# Designing a nanobody against a helix-turn-helix protein

The target is a helix-turn-helix domain-containing protein from Actinomycetes.

Target sequence: MAEQQRGRRAIEVGPTGETVAANIKRLRDRRGMTTRQLSGVLERAGRAIPASGITRMEKAERVVTADELTALAAALQVNPSALLLPLKDGPAELIEITGVGQVGAERAWDWMDGEMPIAEIKPGDPTGAILQFQVDARPAGRRLQLGVSDG

Starting nanobody, numbered sequentially along the chain: QVQLQESGGGLVQAGGSLRLTCALSERAARMKTTGWFRQPPGKEREFVASLIRTGGVTHYTDSVKGRFTISRDNAENTLYLQMNSLKTEDTAVYYCAAAPRVTFNKASSFDYWGQGTQVTVSS

This is the structural model for those sequences.
Amino acid sequence: MAEQQRGRRAIEVGPTGETVAANIKRLRDRRGMTTRQLSGVLERAGRAIPASGITRMEKAERVVTADELTALAAALQVNPSALLLPLKDGPAELIEITGVGQVGAERAWDWMDGEMPIAEIKPGDPTGAILQFQVDARPAGRRLQLGVSDG
Amino acid sequence: QVQLQESGGGLVQAGGSLRLTCALSERAARMKTTGWFRQPPGKEREFVASLIRTGGVTHYTDSVKGRFTISRDNAENTLYLQMNSLKTEDTAVYYCAAAPRVTFNKASSFDYWGQGTQVTVSS
Repeated sequence: MAEQQRGRRAIEVGPTGETVAANIKRLRDRRGMTTRQLSGVLERAGRAIPASGITRMEKAERVVTADELTALAAALQVNPSALLLPLKDGPAELIEITGVGQVGAERAWDWMDGEMPIAEIKPGDPTGAILQFQVDARPAGRRLQLGVSDG
Repeated sequence: QVQLQESGGGLVQAGGSLRLTCALSERAARMKTTGWFRQPPGKEREFVASLIRTGGVTHYTDSVKGRFTISRDNAENTLYLQMNSLKTEDTAVYYCAAAPRVTFNKASSFDYWGQGTQVTVSS
């Protein structure tokens, strides 16, 4: 894995990348960890990120890859959603998500949980739309089922 | 804490209407799904209607479609069941319920329940 060199132009991150940056710092601070200590945890877990790289991630000056996202979540003892979304859940609160735009915070969390589509559900068959979303988003044992045998 | 309180039950003639109300505590009002179940005399509790908070999606048991409407007043943290064209078969104790997950009609998915309100439909 190449170390980020001095003087490299910062990669532009979108709103989700900014959220990840803020959440890594928030969680590291909550754990009382230095960037060096977090780097050590990641190295022992088999996905090293230098302390300077973690600093640049927290400043949104470095891309966080998918592999790094899961490694950071595990090292910080949270789930990936806790890095990807801000801790907003009020019924009137809005959040910005890369590729989606501004959405309600509660809808964003339901989406991230695999329960609801992020897009507006058209009239006609909203039950079917939710069921189909979950077929695509969740393994069989986690899918909502219409119960005739609801028990 | 999570609390639900039903009201609005009573005696009504067949063909009549009744509106049930469920007062939701702040915690209950934040639950992902709320709904109504009923227990007819001598029978097991059965699903009536549910409402998913994000998106306002409703689901109904077949026997009440077109006659009952579940709705919610978010400002008042109140869930409603408007029951029109009532039949004697609708006689039951009605319960409101809340689930911390998106669900439709499985009673086992609803963790929190009210005490119930009696609806009696006379012929």

All structures and binding effects here are computational predictions, with no experimental measurements behind them.

## Step 1

Q: The first template, or best design so far, is the starting nanobody. Its CDR1 Lys32 forms salt bridges with target Asp110, Asp113 and Glu115, while CDR3 Ser108 has no lasting contact. What happens on changing Lys32 to His and Ser108 to Trp?

A: Computed binding goes down sharply, and no reliable pose emerges. Short, mostly neutral histidine probably cannot serve that acidic cluster, though tryptophan's bulk may also interfere. The template stays.

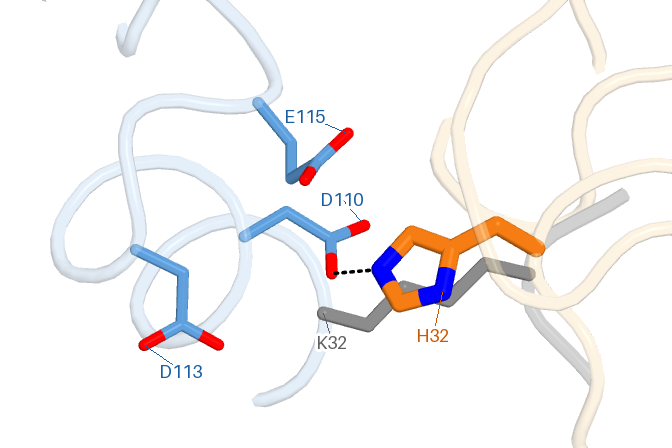
Lys32 to His near target Asp110, Asp113 and Glu115, with the old side chain gray, the new orange and target residues blue. In every panel, a dashed line is a polar contact in that particular model; the text counts only contacts that most of the models share.

## Step 2

Q: In CDR3, Thr103 grazes target Leu144, and Phe104 rests against target Thr127, Ile130, Leu131, Leu144 and Leu146. What about Thr103 to Ser with Phe104 to Ala?

A: The predicted effect is negative, so neither is kept. The pose is uncertain, but removing the ring likely leaves a hydrophobic patch uncovered.

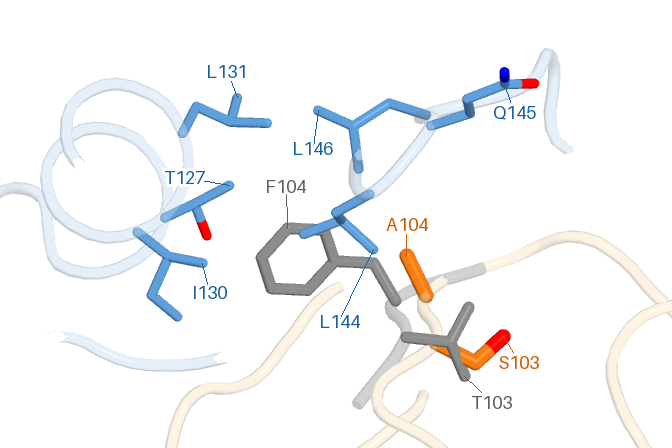
Thr103 to Ser and Phe104 to Ala, near target Ile130, Leu131 and Leu144.

## Step 3

Q: CDR3 Arg101 only brushes target Glu115, and Ser109 has no regular partner. How do Arg101 to His and Ser109 to Glu fare?

A: The variant is expected to be a stronger binder and becomes the template. His101 hydrogen-bonds to target Glu115, while Glu109 makes no consistent contact. Histidine may fit this spot better than long arginine, though either change could be responsible.

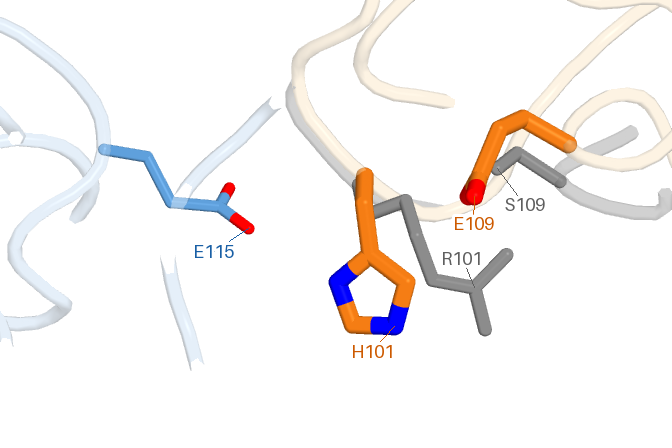
Arg101 to His and Ser109 to Glu, with target Glu115.

## Step 4

Q: CDR2 Gly55 hardly reaches target Arg107, and CDR3 Lys106 lies against target Leu146 and Gly147. What follows from Gly55 to Gln and Lys106 to Ala?

A: Computed binding goes up, and both join the template. Gln55 contacts target Arg107, Met116 and Ile121 and hydrogen-bonds to the target backbone at Pro117, Ala119 and Ile121. Ala106 touches only lightly, while binder Glu109 gains a hydrogen bond to target Gln145's backbone. Glutamine's amide plausibly satisfies backbone groups that glycine could not reach, though alanine may contribute too.

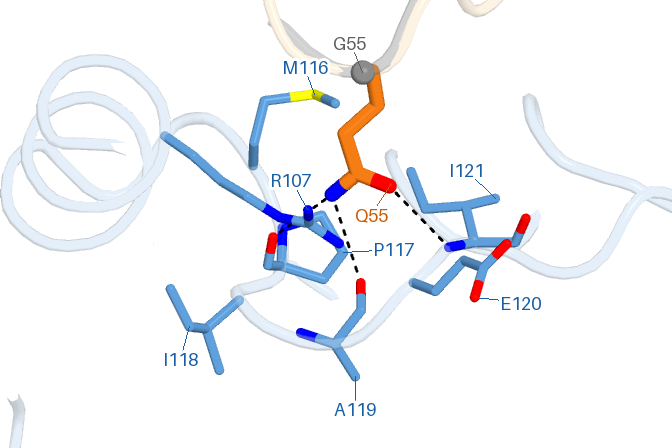
Gly55 to Gln beside target Arg107 and the Met116–Ile121 stretch.

## Step 5

Q: Gln55 holds those backbone hydrogen bonds, and Thr103 skims target Leu144 and Gln145. What do Gln55 to Phe and Thr103 to Phe do?

A: The design is much less likely to bind, by the model, and is dropped. Phe55 contacts target Arg107, Met116, Glu120 and Ile121, and Phe103 meets target Leu144. However, the hydrogen bonds from position 55 vanish, as do contacts of binder Arg30, His101 and Glu109. Added packing seems a poor trade for polar interactions.

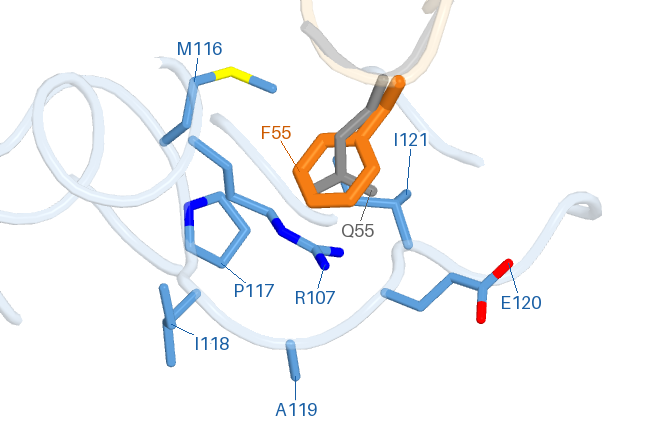
Gln55 to Phe near target Arg107, Met116 and Ile121.

## Step 6

Q: CDR2 Val57 touches target Pro126 and Ile130. CDR3 Val102 sits against target Glu115 and Met116, its backbone hydrogen-bonding to Glu115. What about Val57 to Ala and Val102 to Asp?

A: The pair is computed to be highly unfavorable and is discarded. With no dependable pose, the likely explanation is that aspartate puts negative charge beside target Glu115 while alanine gives up hydrophobic contact.

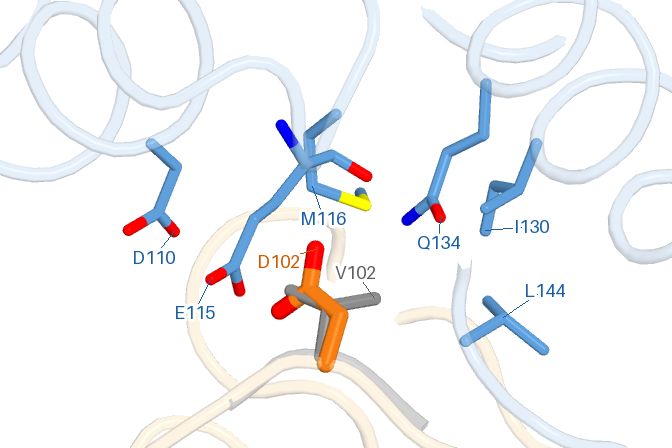
Val102 to Asp, overlaid on the template's pose, near target Asp110, Glu115 and Met116.

## Step 7

Q: Lys32 pairs with the target's acidic cluster, and Gln55 bonds to the target backbone. How does the design respond to Lys32 to Tyr and Gln55 to Trp?

A: It is expected to be a far weaker binder, and the template stands. The model cannot place it reliably. Tyrosine lacks lysine's charge and tryptophan lacks glutamine's amide, so either could be the cause.

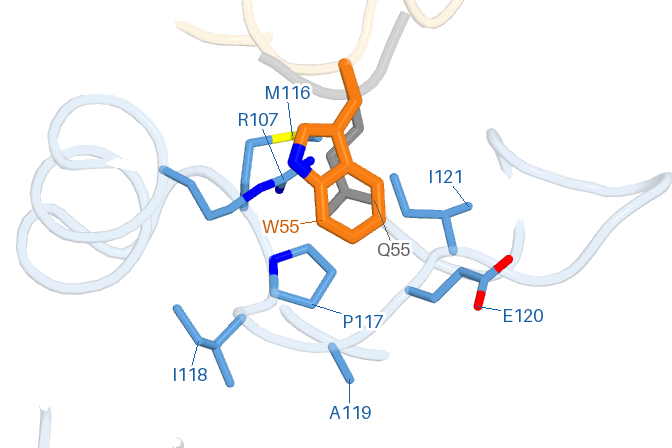
Gln55 to Trp near target Arg107, Met116 and Ile121.

## Step 8

Q: CDR1 Arg30 forms salt bridges with target Asp89 and Glu106 and hydrogen-bonds to Asp89's backbone. Ser108 now grazes target Gln145. What comes of Arg30 to Phe and Ser108 to Tyr?

A: Computed binding goes down, so neither carries forward. Tyr108 leans on target Gln145, but Phe30 finds no stable partner. The new contact probably cannot repay the lost charge pairing.

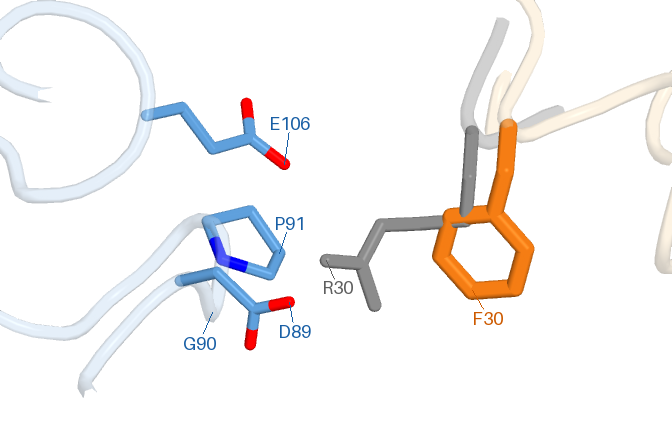
Arg30 to Phe near target Asp89 and Glu106.

## Step 9

Q: CDR2 Arg53 forms a salt bridge with target Glu106, and Val102's backbone bonds to target Glu115. What is the effect of Arg53 to Pro and Val102 to Pro?

A: The predicted effect is strongly negative, leaving the template unchanged. Pro53 loses touch with the target. Pro102 still meets target Glu115 and Met116 but makes no hydrogen bond, plausibly because proline has no backbone NH. Binder Arg30 and Lys32 also lose polar contacts, suggesting that the rigid rings shift the fit.

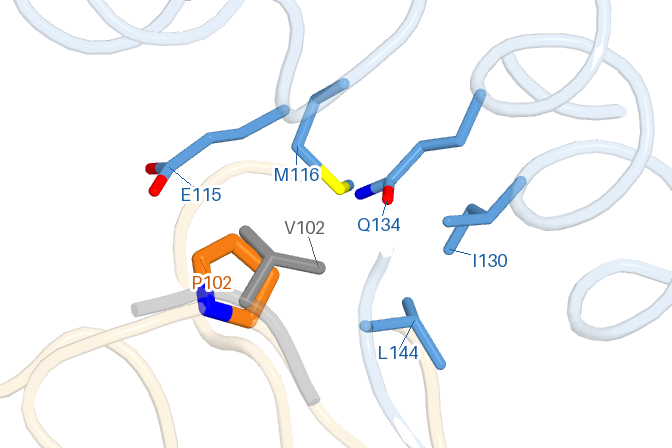
Val102 to Pro near target Glu115 and Met116.

## Step 10

Q: With Arg30 bridging target Asp89 and Glu106, and Ser108 just reaching target Gln145, how do Arg30 to Asp and Ser108 to Tyr fare?

A: The variant is less likely to bind, by the model, and is set aside. Asp30 holds no contact, as might be expected near acidic residues. Tyr108 hydrogen-bonds to target Gln145, but binder Glu109 loses its bond there. Since step 8 also includes Tyr108, the loss cannot be pinned on position 30 alone.

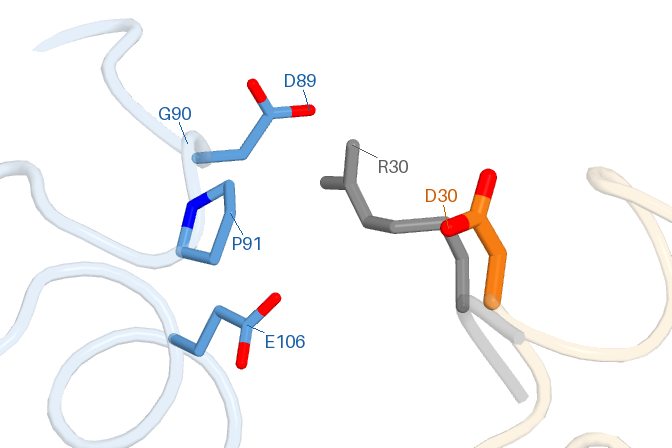
Arg30 to Asp near target Asp89 and Glu106.

## Step 11

Q: Arg30 reaches target Asp89 and Glu106, while Val102 nestles against target Glu115 and Met116. What about Arg30 to Asn and Val102 to Asn?

A: Computed binding goes down steeply, and both are dropped. Asn30 makes no lasting contact. Asn102 hydrogen-bonds to target Asp110 and Glu115 and touches target Leu144, but leaves target Met116. Binder Ile52 also loses Met116, and Lys32 loses its bridge to target Asp113. The new hydrogen bonds may come at the expense of neighboring contacts.

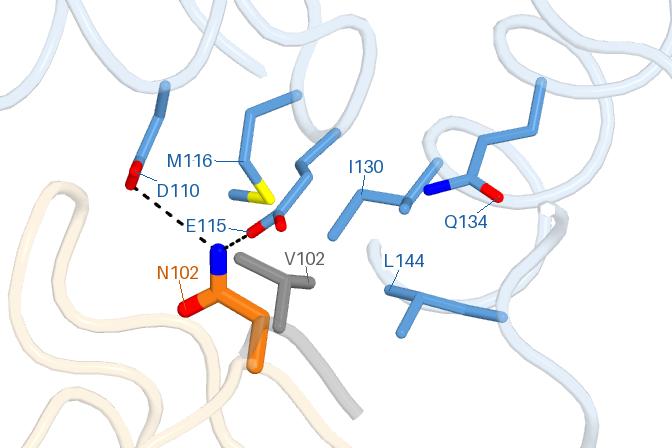
Val102 to Asn near target Asp110, Glu115 and Leu144.

## Step 12

Q: Val57 lies on target Pro126 and Ile130, and CDR3 Asn105 hydrogen-bonds to target Gly147's backbone. What happens with Val57 to Ile and Asn105 to Lys?

A: A much weaker binder is expected, so the template remains. Ile57 trades target Ile130 for Ile121, and Lys105 merely skims target Gly147 through Asp150. Binder His101 and Glu109 lose contacts too. Lysine may be too long to preserve the backbone bond, and isoleucine may fit less neatly than valine.

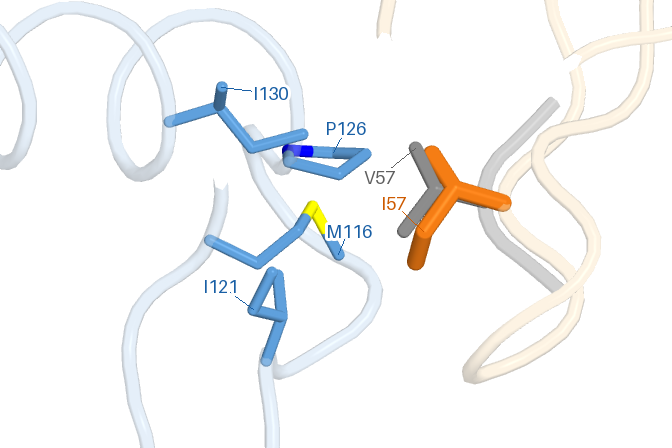
Val57 to Ile near target Ile121, Pro126 and Ile130.

## Step 13

Q: Phe104 covers the target's hydrophobic patch, and Glu109 touches target Gln145 and bonds to its backbone. What do Phe104 to Tyr and Glu109 to Met bring?

A: They are computed to be very unfavorable and are not kept. No trustworthy pose results. Tyrosine's hydroxyl may be hard to accommodate among nonpolar residues, and methionine is a poor hydrogen-bonding substitute for glutamate.

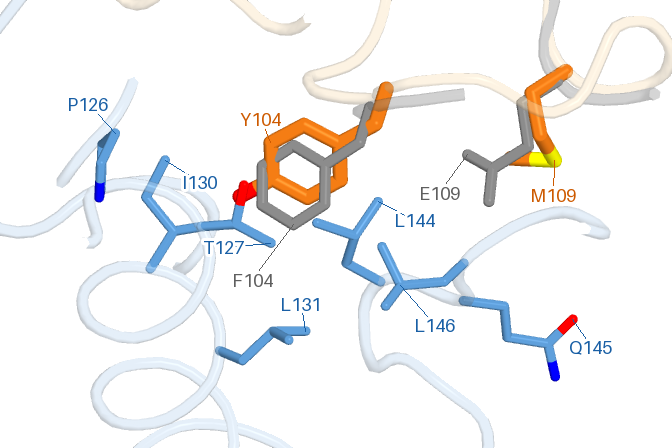
Phe104 to Tyr and Glu109 to Met, near target Ile130, Leu131 and Gln145.

## Step 14

Q: Asn105 bonds to target Gly147, and Ala106 lightly touches the target's Gln145–Gly147 loop. How about Asn105 to Asp and Ala106 to Arg?

A: The predicted effect is negative, and the template holds. Asp105 keeps the backbone bond, while Arg106 lies along the loop and hydrogen-bonds to target Gln145. Binder Glu109 loses its bond to Gln145, and His101 its packing on target Glu115. Arginine may compete with Glu109, but the contacts do not clearly explain the result.

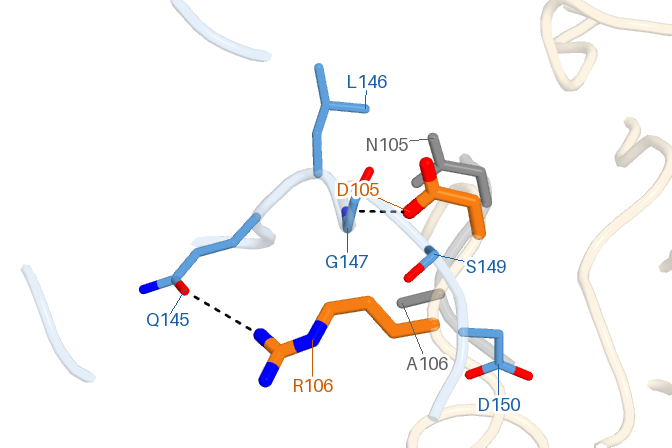
Asn105 to Asp and Ala106 to Arg, along target Gln145, Leu146 and Gly147.

## Step 15

Q: Gln55 bonds to the target backbone at Pro117, Ala119 and Ile121, and Glu109 does so at target Gln145. What follows from Gln55 to Gly and Glu109 to Tyr?

A: By the model, the design is far less likely to bind, and it is discarded. Gly55 disengages, and Tyr109 rests on target Leu144 instead of Gln145. Losing hydrogen bonds at both sites is the likely cost.

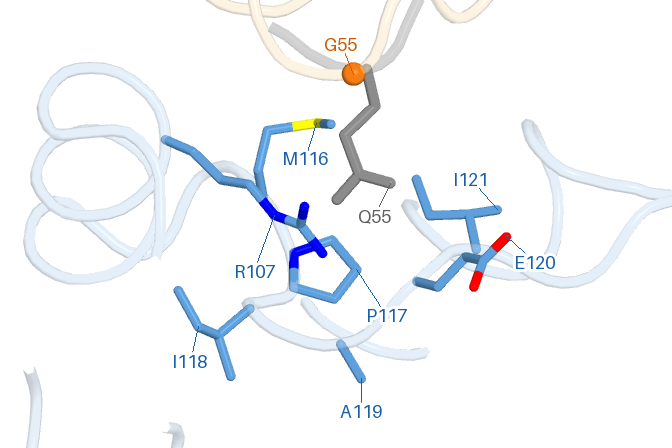
Gln55 to Gly beside target Arg107 and the Met116–Ile121 stretch.

## Step 16

Q: In CDR2, Thr54 lies against helical target residues Glu106, Arg107 and Asp110, hydrogen-bonding to the last. His59 hydrogen-bonds to target Thr127. What about Thr54 to Lys and His59 to Tyr?

A: Computed binding goes down, so both are left behind. Lys54 only grazes target Pro91 and Glu106, and Tyr59 touches target Thr127 without a hydrogen bond. Binder Arg30 and Ile52 also lose contacts. Despite the nearby acids, position 54 may suit a compact side chain better than a long, charged one.

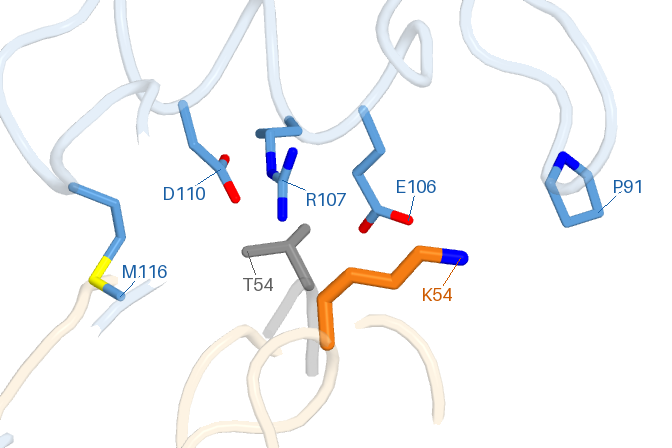
Thr54 to Lys near target Pro91, Glu106, Arg107 and Asp110.

## Step 17

Q: Phe104 sits among target Ile130, Leu131, Leu144 and Leu146, and Glu109 engages target Gln145. How do Phe104 to His and Glu109 to Val fare?

A: The predicted effect is heavily negative, and the template is retained. The pose is unresolved. Histidine is probably too polar for the patch, and valine's side chain cannot hydrogen-bond.

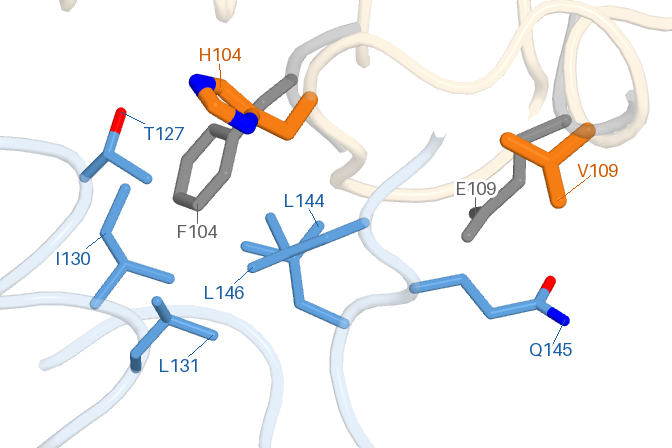
Phe104 to His and Glu109 to Val, near target Ile130, Leu131 and Gln145.

## Step 18

Q: Thr54 touches target Glu106 and Arg107 and hydrogen-bonds to target Asp110. The binder's CDR3 Phe110 has no regular contact. What comes of Thr54 to Val and Phe110 to Tyr?

A: The pair is computed to be favorable and enters the template. Val54 still rests on target Glu106 and Arg107, while binder Gln55 takes over hydrogen bonding to target Asp110, giving up target Arg107 and Ala119. Binder Lys32 gains packing on target Glu115, Arg30 loses its bridge to target Glu106, and Tyr110 stays off the target. Valine's threonine-like shape may preserve the fit, though an indirect effect of tyrosine is possible.

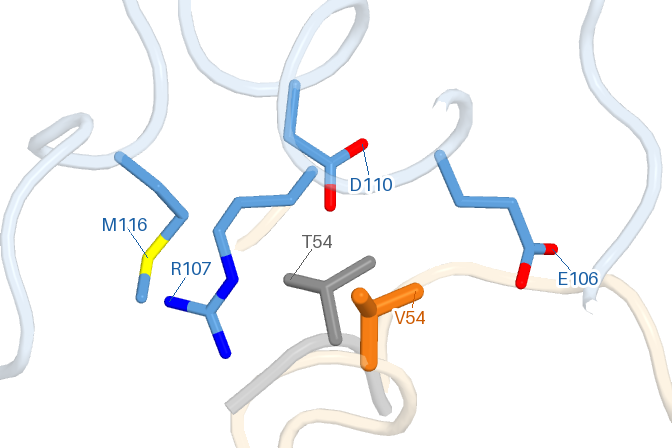
Thr54 to Val near target Glu106, Arg107 and Asp110.

## What the target wants from a binder

The best design carries Thr54 to Val, Gly55 to Gln, Arg101 to His, Lys106 to Ala, Ser109 to Glu and Phe110 to Tyr. It is expected to be a much stronger binder than the start, with moderate confidence in its modelled interface.

Final sequence: QVQLQESGGGLVQAGGSLRLTCALSERAARMKTTGWFRQPPGKEREFVASLIRVQGVTHYTDSVKGRFTISRDNAENTLYLQMNSLKTEDTAVYYCAAAPHVTFNAASEYDYWGQGTQVTVSS

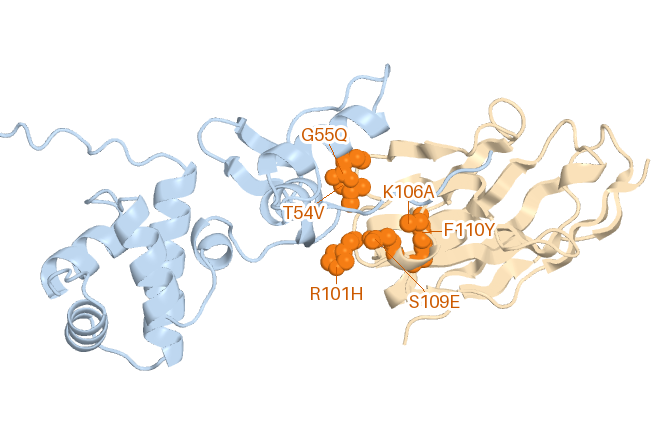
The final complex, with the target pale blue, the binder pale orange and side chains that differ from the start as orange spheres.

Because changes come in pairs, each position's preference is an inference. The predictions favor positive charge facing the target's acids: binder Lys32 at Asp110, Asp113 and Glu115, and binder Arg53 at Glu106. Arg30 also seems worth keeping, although it is not among the final steady contacts.

For packing, they favor binder Phe104 on the target's Ile130, Leu131 and Leu144 patch, binder Ile52 and Val102 on target Met116, and compact valines at binder positions 54 and 57. For hydrogen bonds, they favor binder Gln55 at target Asp110, His59 at target Thr127, His101 and the Val102 backbone at target Glu115, and Asn105 at target Gly147. Binder Ala106 and Glu109 line the target's Gln145–Leu146 loop.

The predictions argue against aromatic rings at binder positions 32 and 55, smaller or more polar residues at 104, proline at 53, proline or polar residues at 102, long basic side chains at 54, 105 and 106, and hydrophobic replacements for Glu109.